# Mutations in a minibinder against a TfoX/Sxy family protein

The target was a TfoX/Sxy family protein from Hyphomicrobiales.

Target sequence: MLDEDFLFEVFGPFGRVRLKRMFGGRAIYLDGLVVALEIGEVVYLKADAVTEDAFRDEGLDQFVYEAKGRVVRLPYWRCPEAAFDDAEALRPWIERARGASLRAEAAKAAKGPPKPRGPAKRPKSKTTPGSGQPTA

Starting binder sequence: SIFELIEEAKNPEELLEALLIILRRFANVSEDEIDELEGEGIDDDVFQRFFDYLINVDDDEDFDNKELEELFNKAVEKYGEIQ

In silico complex, binder last:
Amino acid sequence: MLDEDFLFEVFGPFGRVRLKRMFGGRAIYLDGLVVALEIGEVVYLKADAVTEDAFRDEGLDQFVYEAKGRVVRLPYWRCPEAAFDDAEALRPWIERARGASLRAEAAKAAKGPPKPRGPAKRPKSKTTPGSGQPTA
Amino acid sequence: SIFELIEEAKNPEELLEALLIILRRFANVSEDEIDELEGEGIDDDVFQRFFDYLINVDDDEDFDNKELEELFNKAVEKYGEIQ
Repeated sequence: MLDEDFLFEVFGPFGRVRLKRMFGGRAIYLDGLVVALEIGEVVYLKADAVTEDAFRDEGLDQFVYEAKGRVVRLPYWRCPEAAFDDAEALRPWIERARGASLRAEAAKAAKGPPKPRGPAKRPKSKTTPGSGQPTA
Repeated sequence: SIFELIEEAKNPEELLEALLIILRRFANVSEDEIDELEGEGIDDDVFQRFFDYLINVDDDEDFDNKELEELFNKAVEKYGEIQ
């Protein structure tokens, strides 16, 4: 894992940074939006169909999760490491990641909350994972 | 158990069904999204949706994030086994 102080220094100019540990690394949030993963000491920025060509054009690799010889491509692409030293060089990449995250959130809102599936069962535990977001 | 849904899958169709059950139960996905994923079959899109849920799950609930990570890992492993 990269040093937390490094991640705060790199991402801090762009908003309020929060880190969440996962998969032996971290998810990186700006102002409540996921913008990056740090896994295996590599930073990958969130992307989507709108932004991924910017990464391909620079020859930057997409993150793949691997288990037992099978890979799953995830919508995160390697951040150019040269940009870590210069916030203005990094800014367009961060804006792409923020845009991808905002579009993903907008798509969920446009689809609306899940509709009940007739009389199918729902989890009823105190932990309440069955309604999606348990705090609701 | 939720792990049993994945472990008991014998083919791509059963694994897809298990993943959709998990997503419907935990990720609060819409019926339109479920229908889209079901029509696409087992592929990276289902795993991307599951991963996105893990990224966005709220930490102040009774969910164990490590349990959800383990579910994702098991699903990818099972996918590799039934290819």

All structures and binding effects described here were computed rather than measured.

## F to M at position 51 and L to F at position 54

The variant combining F to M at position 51 with L to F at position 54 was predicted to bind far more loosely than the parent sequence, at this stage the starting binder. Both positions lay in the binder's helix 4. F51 had nestled among the target's F23, L37, L74 and Y76, while L54 had touched target F23 and hydrogen-bonded through its backbone to target K20. The variant yielded no reliable bound structure, and the loss could not be assigned to either mutation. Both were discarded.

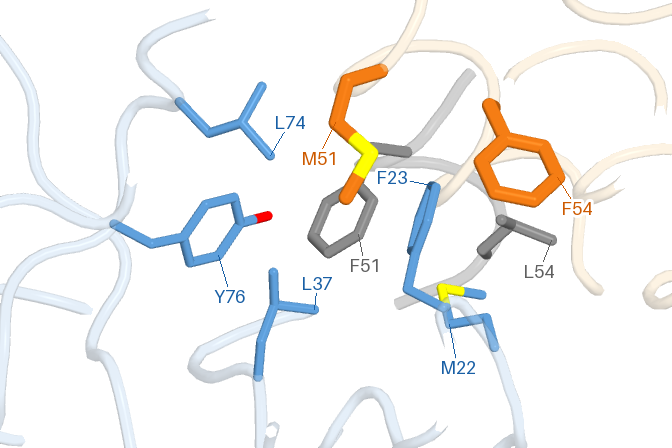
F to M at position 51 and L to F at position 54 with target M22, F23, L37, L74 and Y76, showing old side chains in gray, new ones in orange and target residues in blue. Only one of the repeated predictions is pictured each time, with dashes for its possible hydrogen bonds; some don't hold up in repeat predictions, and the text doesn't count them.

## Q to K at position 48

With Q to K at position 48, the binder was expected to perform on a par with the parent sequence. Q48, in helix 4, had hydrogen-bonded to the backbone of target R73 and rested against L74 and P75. Lysine only grazed these residues. The binder shifted, its D52 losing a salt bridge to target K46 and its I55 gaining a backbone hydrogen bond to target K20. Losses and gains may have balanced, and glutamine was kept.

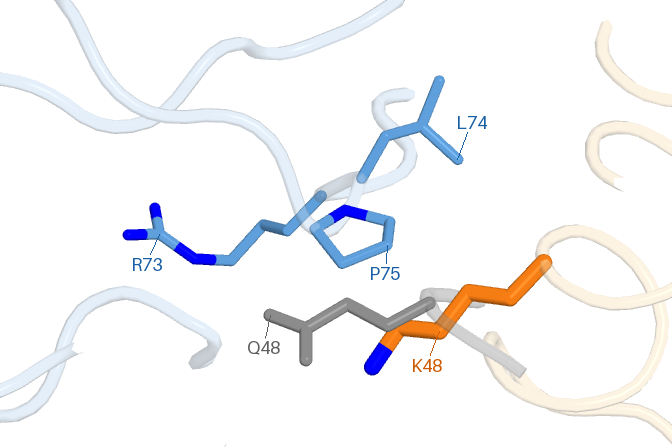
Q to K at position 48, beside target R73, L74 and P75.

## D to E at position 44

Applied to this binder, D to E at position 44 was predicted to benefit binding. The aspartate, in helix 4, had lain against target V72 and R73 and hydrogen-bonded to the R73 backbone. In a shifted pose, glutamate preserved these contacts and added a salt bridge to R73. Its extra methylene group probably brought the carboxylate within reach of the arginine's positive charge. This variant became the parent sequence.

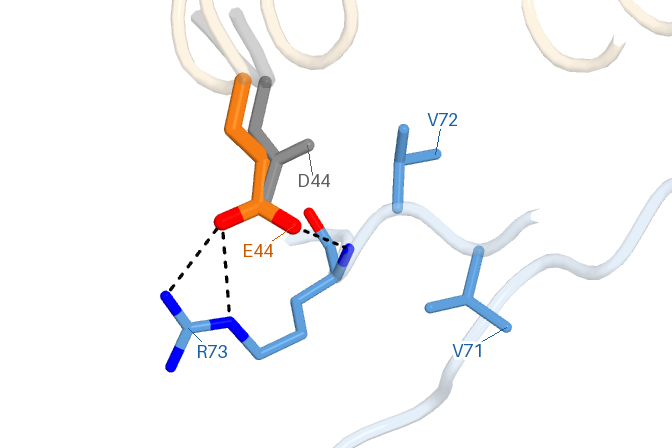
D to E at position 44, beside target V71, V72 and R73.

## F to S at position 51 and N to Q at position 73

The computed effect of F to S at position 51 together with N to Q at position 73 was a reduction in binding. Of the target residues that had surrounded the phenyl ring, the small, polar serine reached only L74. In the binder's helix 5, Q73 merely brushed target Y65 and A67, whereas N73 had hydrogen-bonded to Y65. The binder moved, and its E77 lost a salt bridge to target K68. Either mutation could have been responsible, and neither was retained.

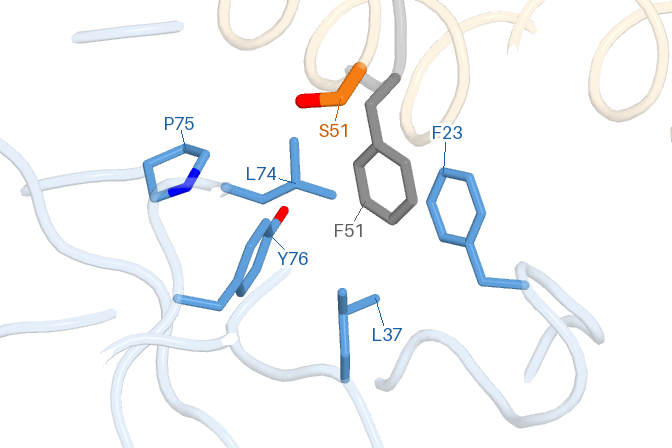
F to S at position 51, with target F23, L37, L74, P75 and Y76.

## F to L at position 51

F to L at position 51 was evaluated alone, and the prediction was strongly unfavorable. No dependable pose emerged, although leucine is also hydrophobic. The patch formed by target F23, L37, L74 and Y76 seemed to favor the shape of a flat aromatic ring. The contacts did not explain why leucine fared worse than the serine-containing variant. F51 stayed.

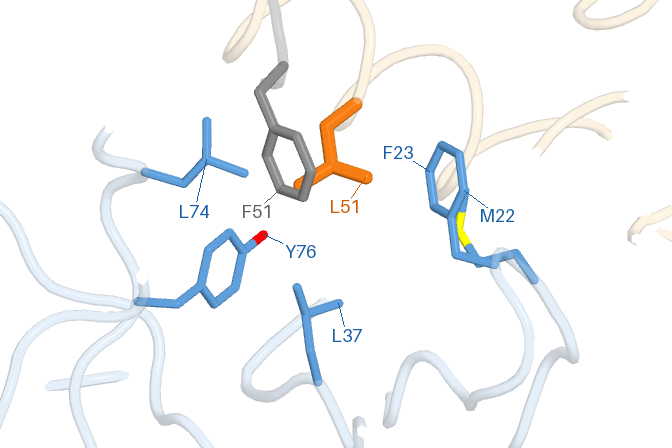
F to L at position 51, with target M22, F23, L37, L74 and Y76.

## R to E at position 24

After R to E at position 24, the binder was predicted to hold the target far more loosely than the parent sequence did. R24, in helix 2, had made no persistent target contact, yet the charge reversal left no credible model of the complex. No lost contact accounted for this, though the arginine may have supported the binder's own acid-rich fold. The mutation was dropped.

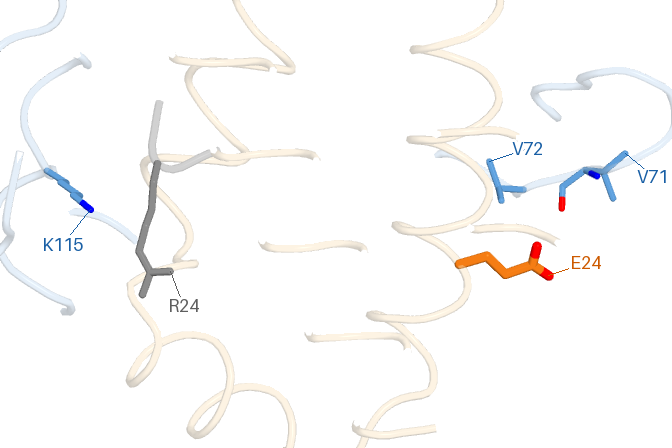
R to E at position 24, with the variant laid onto the parent's pose and target V71, V72 and K115 drawn.

## R to Y at position 24

The form carrying R to Y at position 24 performed worse than the parent sequence in the predictions. Tyrosine did find a partner, target K115. As the binder resettled, its N65 and L68 met target M22 while its E69 left that residue. These exchanges offered no clear cause, but the declines with both replacements suggested an indirect role for arginine, which was retained.

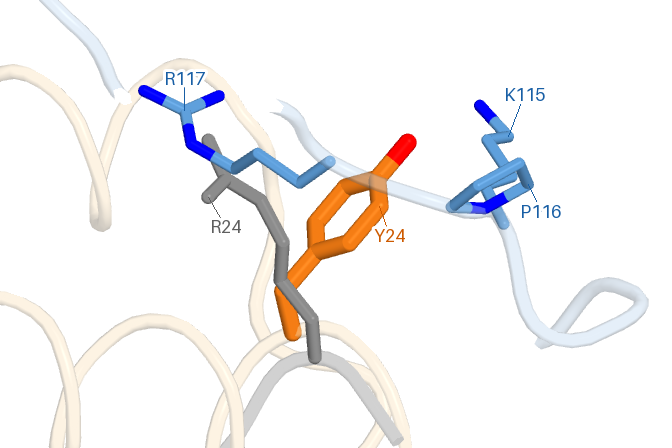
R to Y at position 24, with the old binder laid onto the new pose beside target K115, P116 and R117.

## N to W at position 56

N to W at position 56 was predicted to be highly detrimental to binding. The asparagine, in helix 4, had only skimmed target K108, whereas tryptophan leaned against target Y29. The pose changed, costing binder D52 its salt bridge to target K108 and binder E69 its hydrogen bond to the target F23 backbone. Accommodating the bulky indole apparently sacrificed more than it gained, so N56 remained.

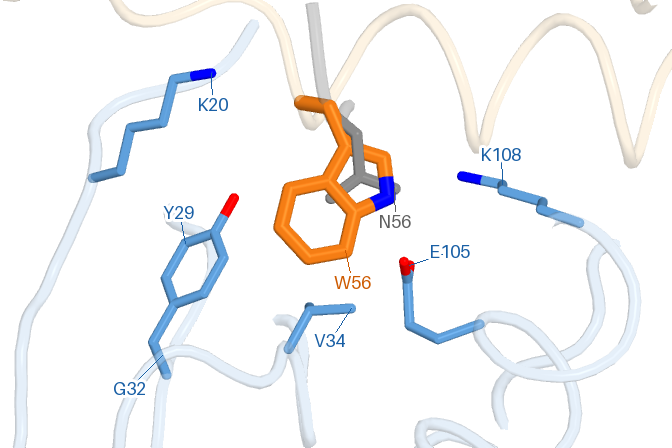
N to W at position 56, with target K20, Y29, G32, V34, E105 and K108.

## E to K at position 44

Judged against the parent sequence, the modelled effect of E to K at position 44 was a large reduction in binding. Lysine lost both the salt bridge and the hydrogen bond to target R73, keeping only a glancing contact with V72. The binder shifted, and the bridge from its D52 to target K108 also broke. Together with the gain from lengthening aspartate, this implied a preference for a negative charge able to reach R73. E44 was kept.

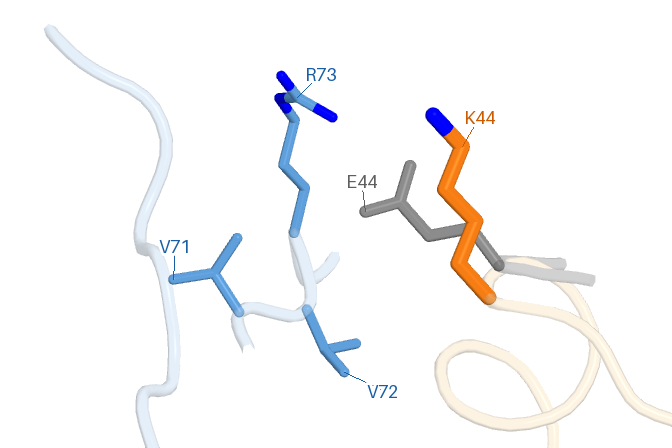
E to K at position 44, beside target V71, V72 and R73.

## V to E at position 29 and E to S at position 31

V to E at position 29 and E to S at position 31 were assessed together, and the computed verdict was strongly unfavorable. Binder V29, in a loop, and E31, in helix 3, had lightly touched target P114 and K115, respectively. Neither replacement kept a lasting contact. In the altered pose, target K68 formed a salt bridge with binder E81 instead of E77. Such modest changes did not explain so large a decline, and both mutations were set aside.

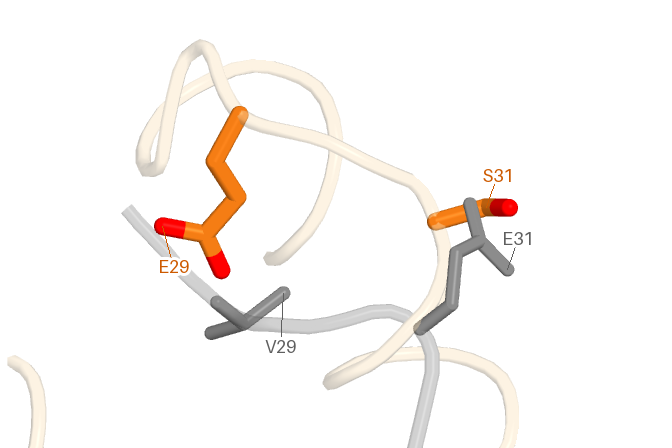
E to S at position 31 and V to E at position 29, with the old binder laid onto the new pose and no target residue near enough to draw.

## E to I at position 69

The variant with E to I at position 69 was expected to bind far more loosely than the parent sequence. E69, in helix 5, had lain against target M22 and F23 and hydrogen-bonded to the F23 backbone. Isoleucine still touched F23, but its hydrocarbon side chain could not accept a hydrogen bond. Losing that anchor plausibly allowed the accompanying shift, which separated binder D52 from target K108. Glutamate stayed.

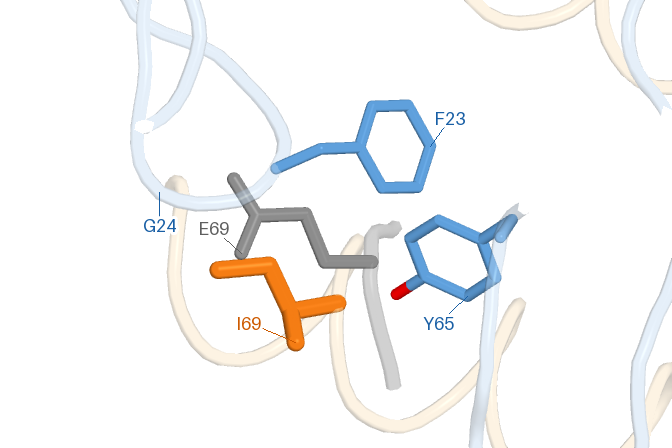
E to I at position 69, with the old binder laid onto the new pose beside target F23, G24 and Y65.

## R to D at position 49

Against the target, the form with R to D at position 49 was predicted to perform worse than the parent sequence. R49, in helix 4, had sat near the like charge of target K111, so an acid might have seemed a natural fit. The short aspartate, however, found no stable partner, and binder E69 slipped away from target M22. Removing an apparent repulsion was evidently not enough, and R49 was retained.

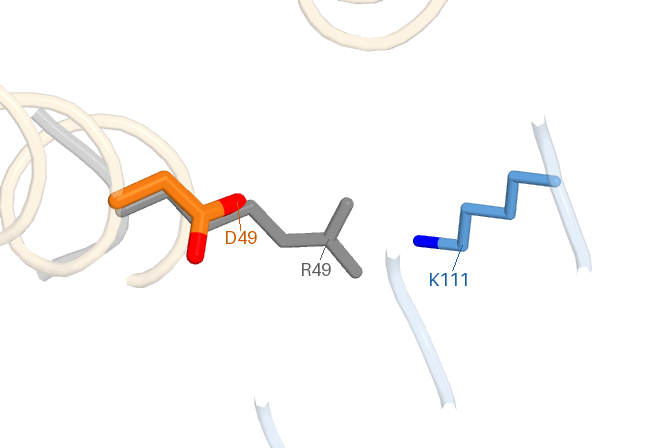
R to D at position 49, with target K111.

## R to E at position 25 and D to S at position 60

Applied together, R to E at position 25 and D to S at position 60 were predicted to be detrimental to binding. Neither position, the first in helix 2 and the second in a loop, engaged the target consistently before or after mutation. The pose shifted and binder Q48 came to rest against target R73, but the contacts left the decline unexplained. Neither mutation was carried forward.

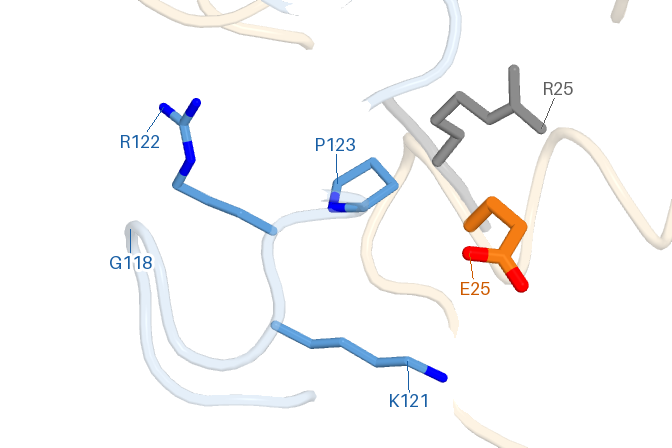
R to E at position 25, with target G118, K121, R122 and P123.

## E to W at position 69

The predicted effect of E to W at position 69 was a reduction in binding. Tryptophan maintained contact with target M22 and F23 but lost the hydrogen bond to the F23 backbone. The binder's F51 and F72 also parted from target F23 as the pose moved. Since isoleucine had forfeited the same bond, with a larger penalty, nonpolar contact seemed an incomplete substitute for an acceptor here. E69 was kept.

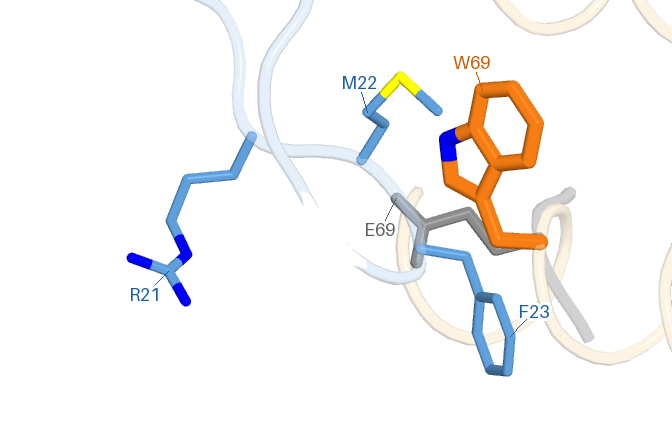
E to W at position 69, with the old binder laid onto the new pose beside target R21, M22 and F23.

## Y to W at position 79

When Y to W at position 79 was evaluated, the prediction was favorable. The tyrosine, in helix 5, had touched target V72, while tryptophan lay against target R70. A broad indole can complement both the aliphatic stem and the charged tip of arginine, which may explain the gain. The binder also shifted, its N65 meeting target K20 and M22, although its D52 approached the like charge of target E105. This variant became the parent sequence.

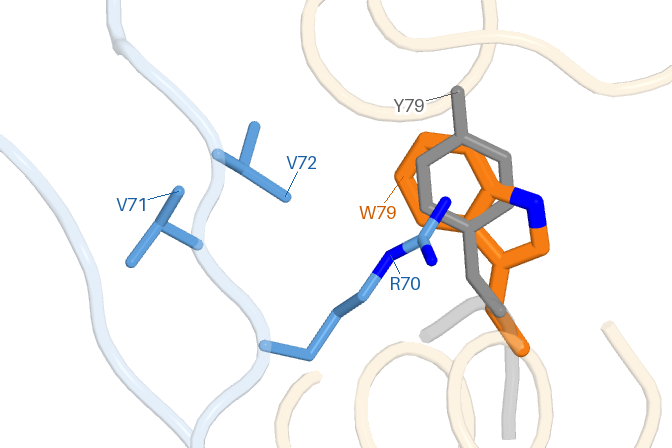
Y to W at position 79, beside target R70, V71 and V72.

## R to H at position 25 and N to Q at position 28

With R to H at position 25 and N to Q at position 28, the binder was predicted to bind more tightly than the parent sequence. H25 hydrogen-bonded to the backbone of target K121, where arginine had lacked a steady partner. Q28, in the adjoining loop, preserved the asparagine's contact with target P114. Binder V29 gained a main-chain hydrogen bond to target K115, and binder E33 a salt bridge to target K111. The pair seemed to secure this lysine- and proline-rich stretch, though neither mutation could be credited alone. Both were kept.

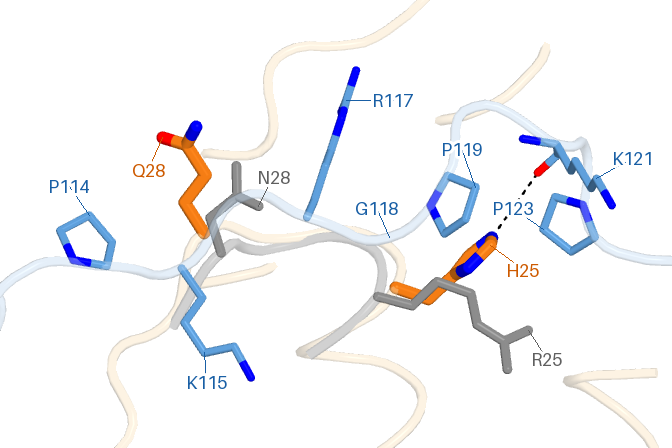
N to Q at position 28 and R to H at position 25, with the old binder laid onto the new pose beside target P114, K115, R117, G118, P119, K121 and P123.

## What the predictions favor

The best design carried R to H at position 25, N to Q at position 28, D to E at position 44 and Y to W at position 79. It was predicted to bind far better than the starting binder, with a confidently modelled interface.

Final binder sequence: SIFELIEEAKNPEELLEALLIILRHFAQVSEDEIDELEGEGIDEDVFQRFFDYLINVDDDEDFDNKELEELFNKAVEKWGEIQ

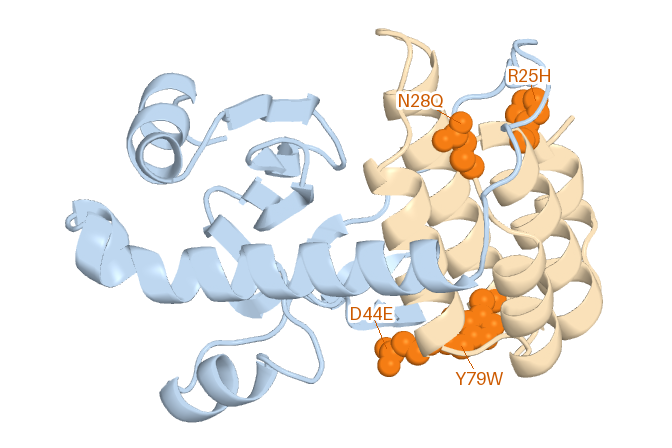
The final complex, with the target in pale blue, the binder in pale orange and side chains that differ from the start as orange spheres.

Binder helices 4 and 5 carried much of the interface. The predictions favored phenylalanine at position 51 against target F23, L37, L74 and Y76, and tryptophan at position 79 against target R70 and V72. They favored a long acidic side chain at position 44 for target R73, and a hydrogen-bond acceptor at position 69 for the target F23 backbone. Binder H25 and Q28 were favored as a pair along the target's basic loop, where K111 met binder E33 and E36. Binder D52 bridged target K46 and K108, and the K108 link vanished in several of the poorest variants.

The predictions argued against replacing the ring at binder position 51, or introducing a positive charge at 44, tryptophan at 56 or hydrophobic residues at 69. They also discouraged adding acids merely because the target surface was basic: every variant that introduced one at position 24, 25, 29 or 49 was predicted to bind more weakly.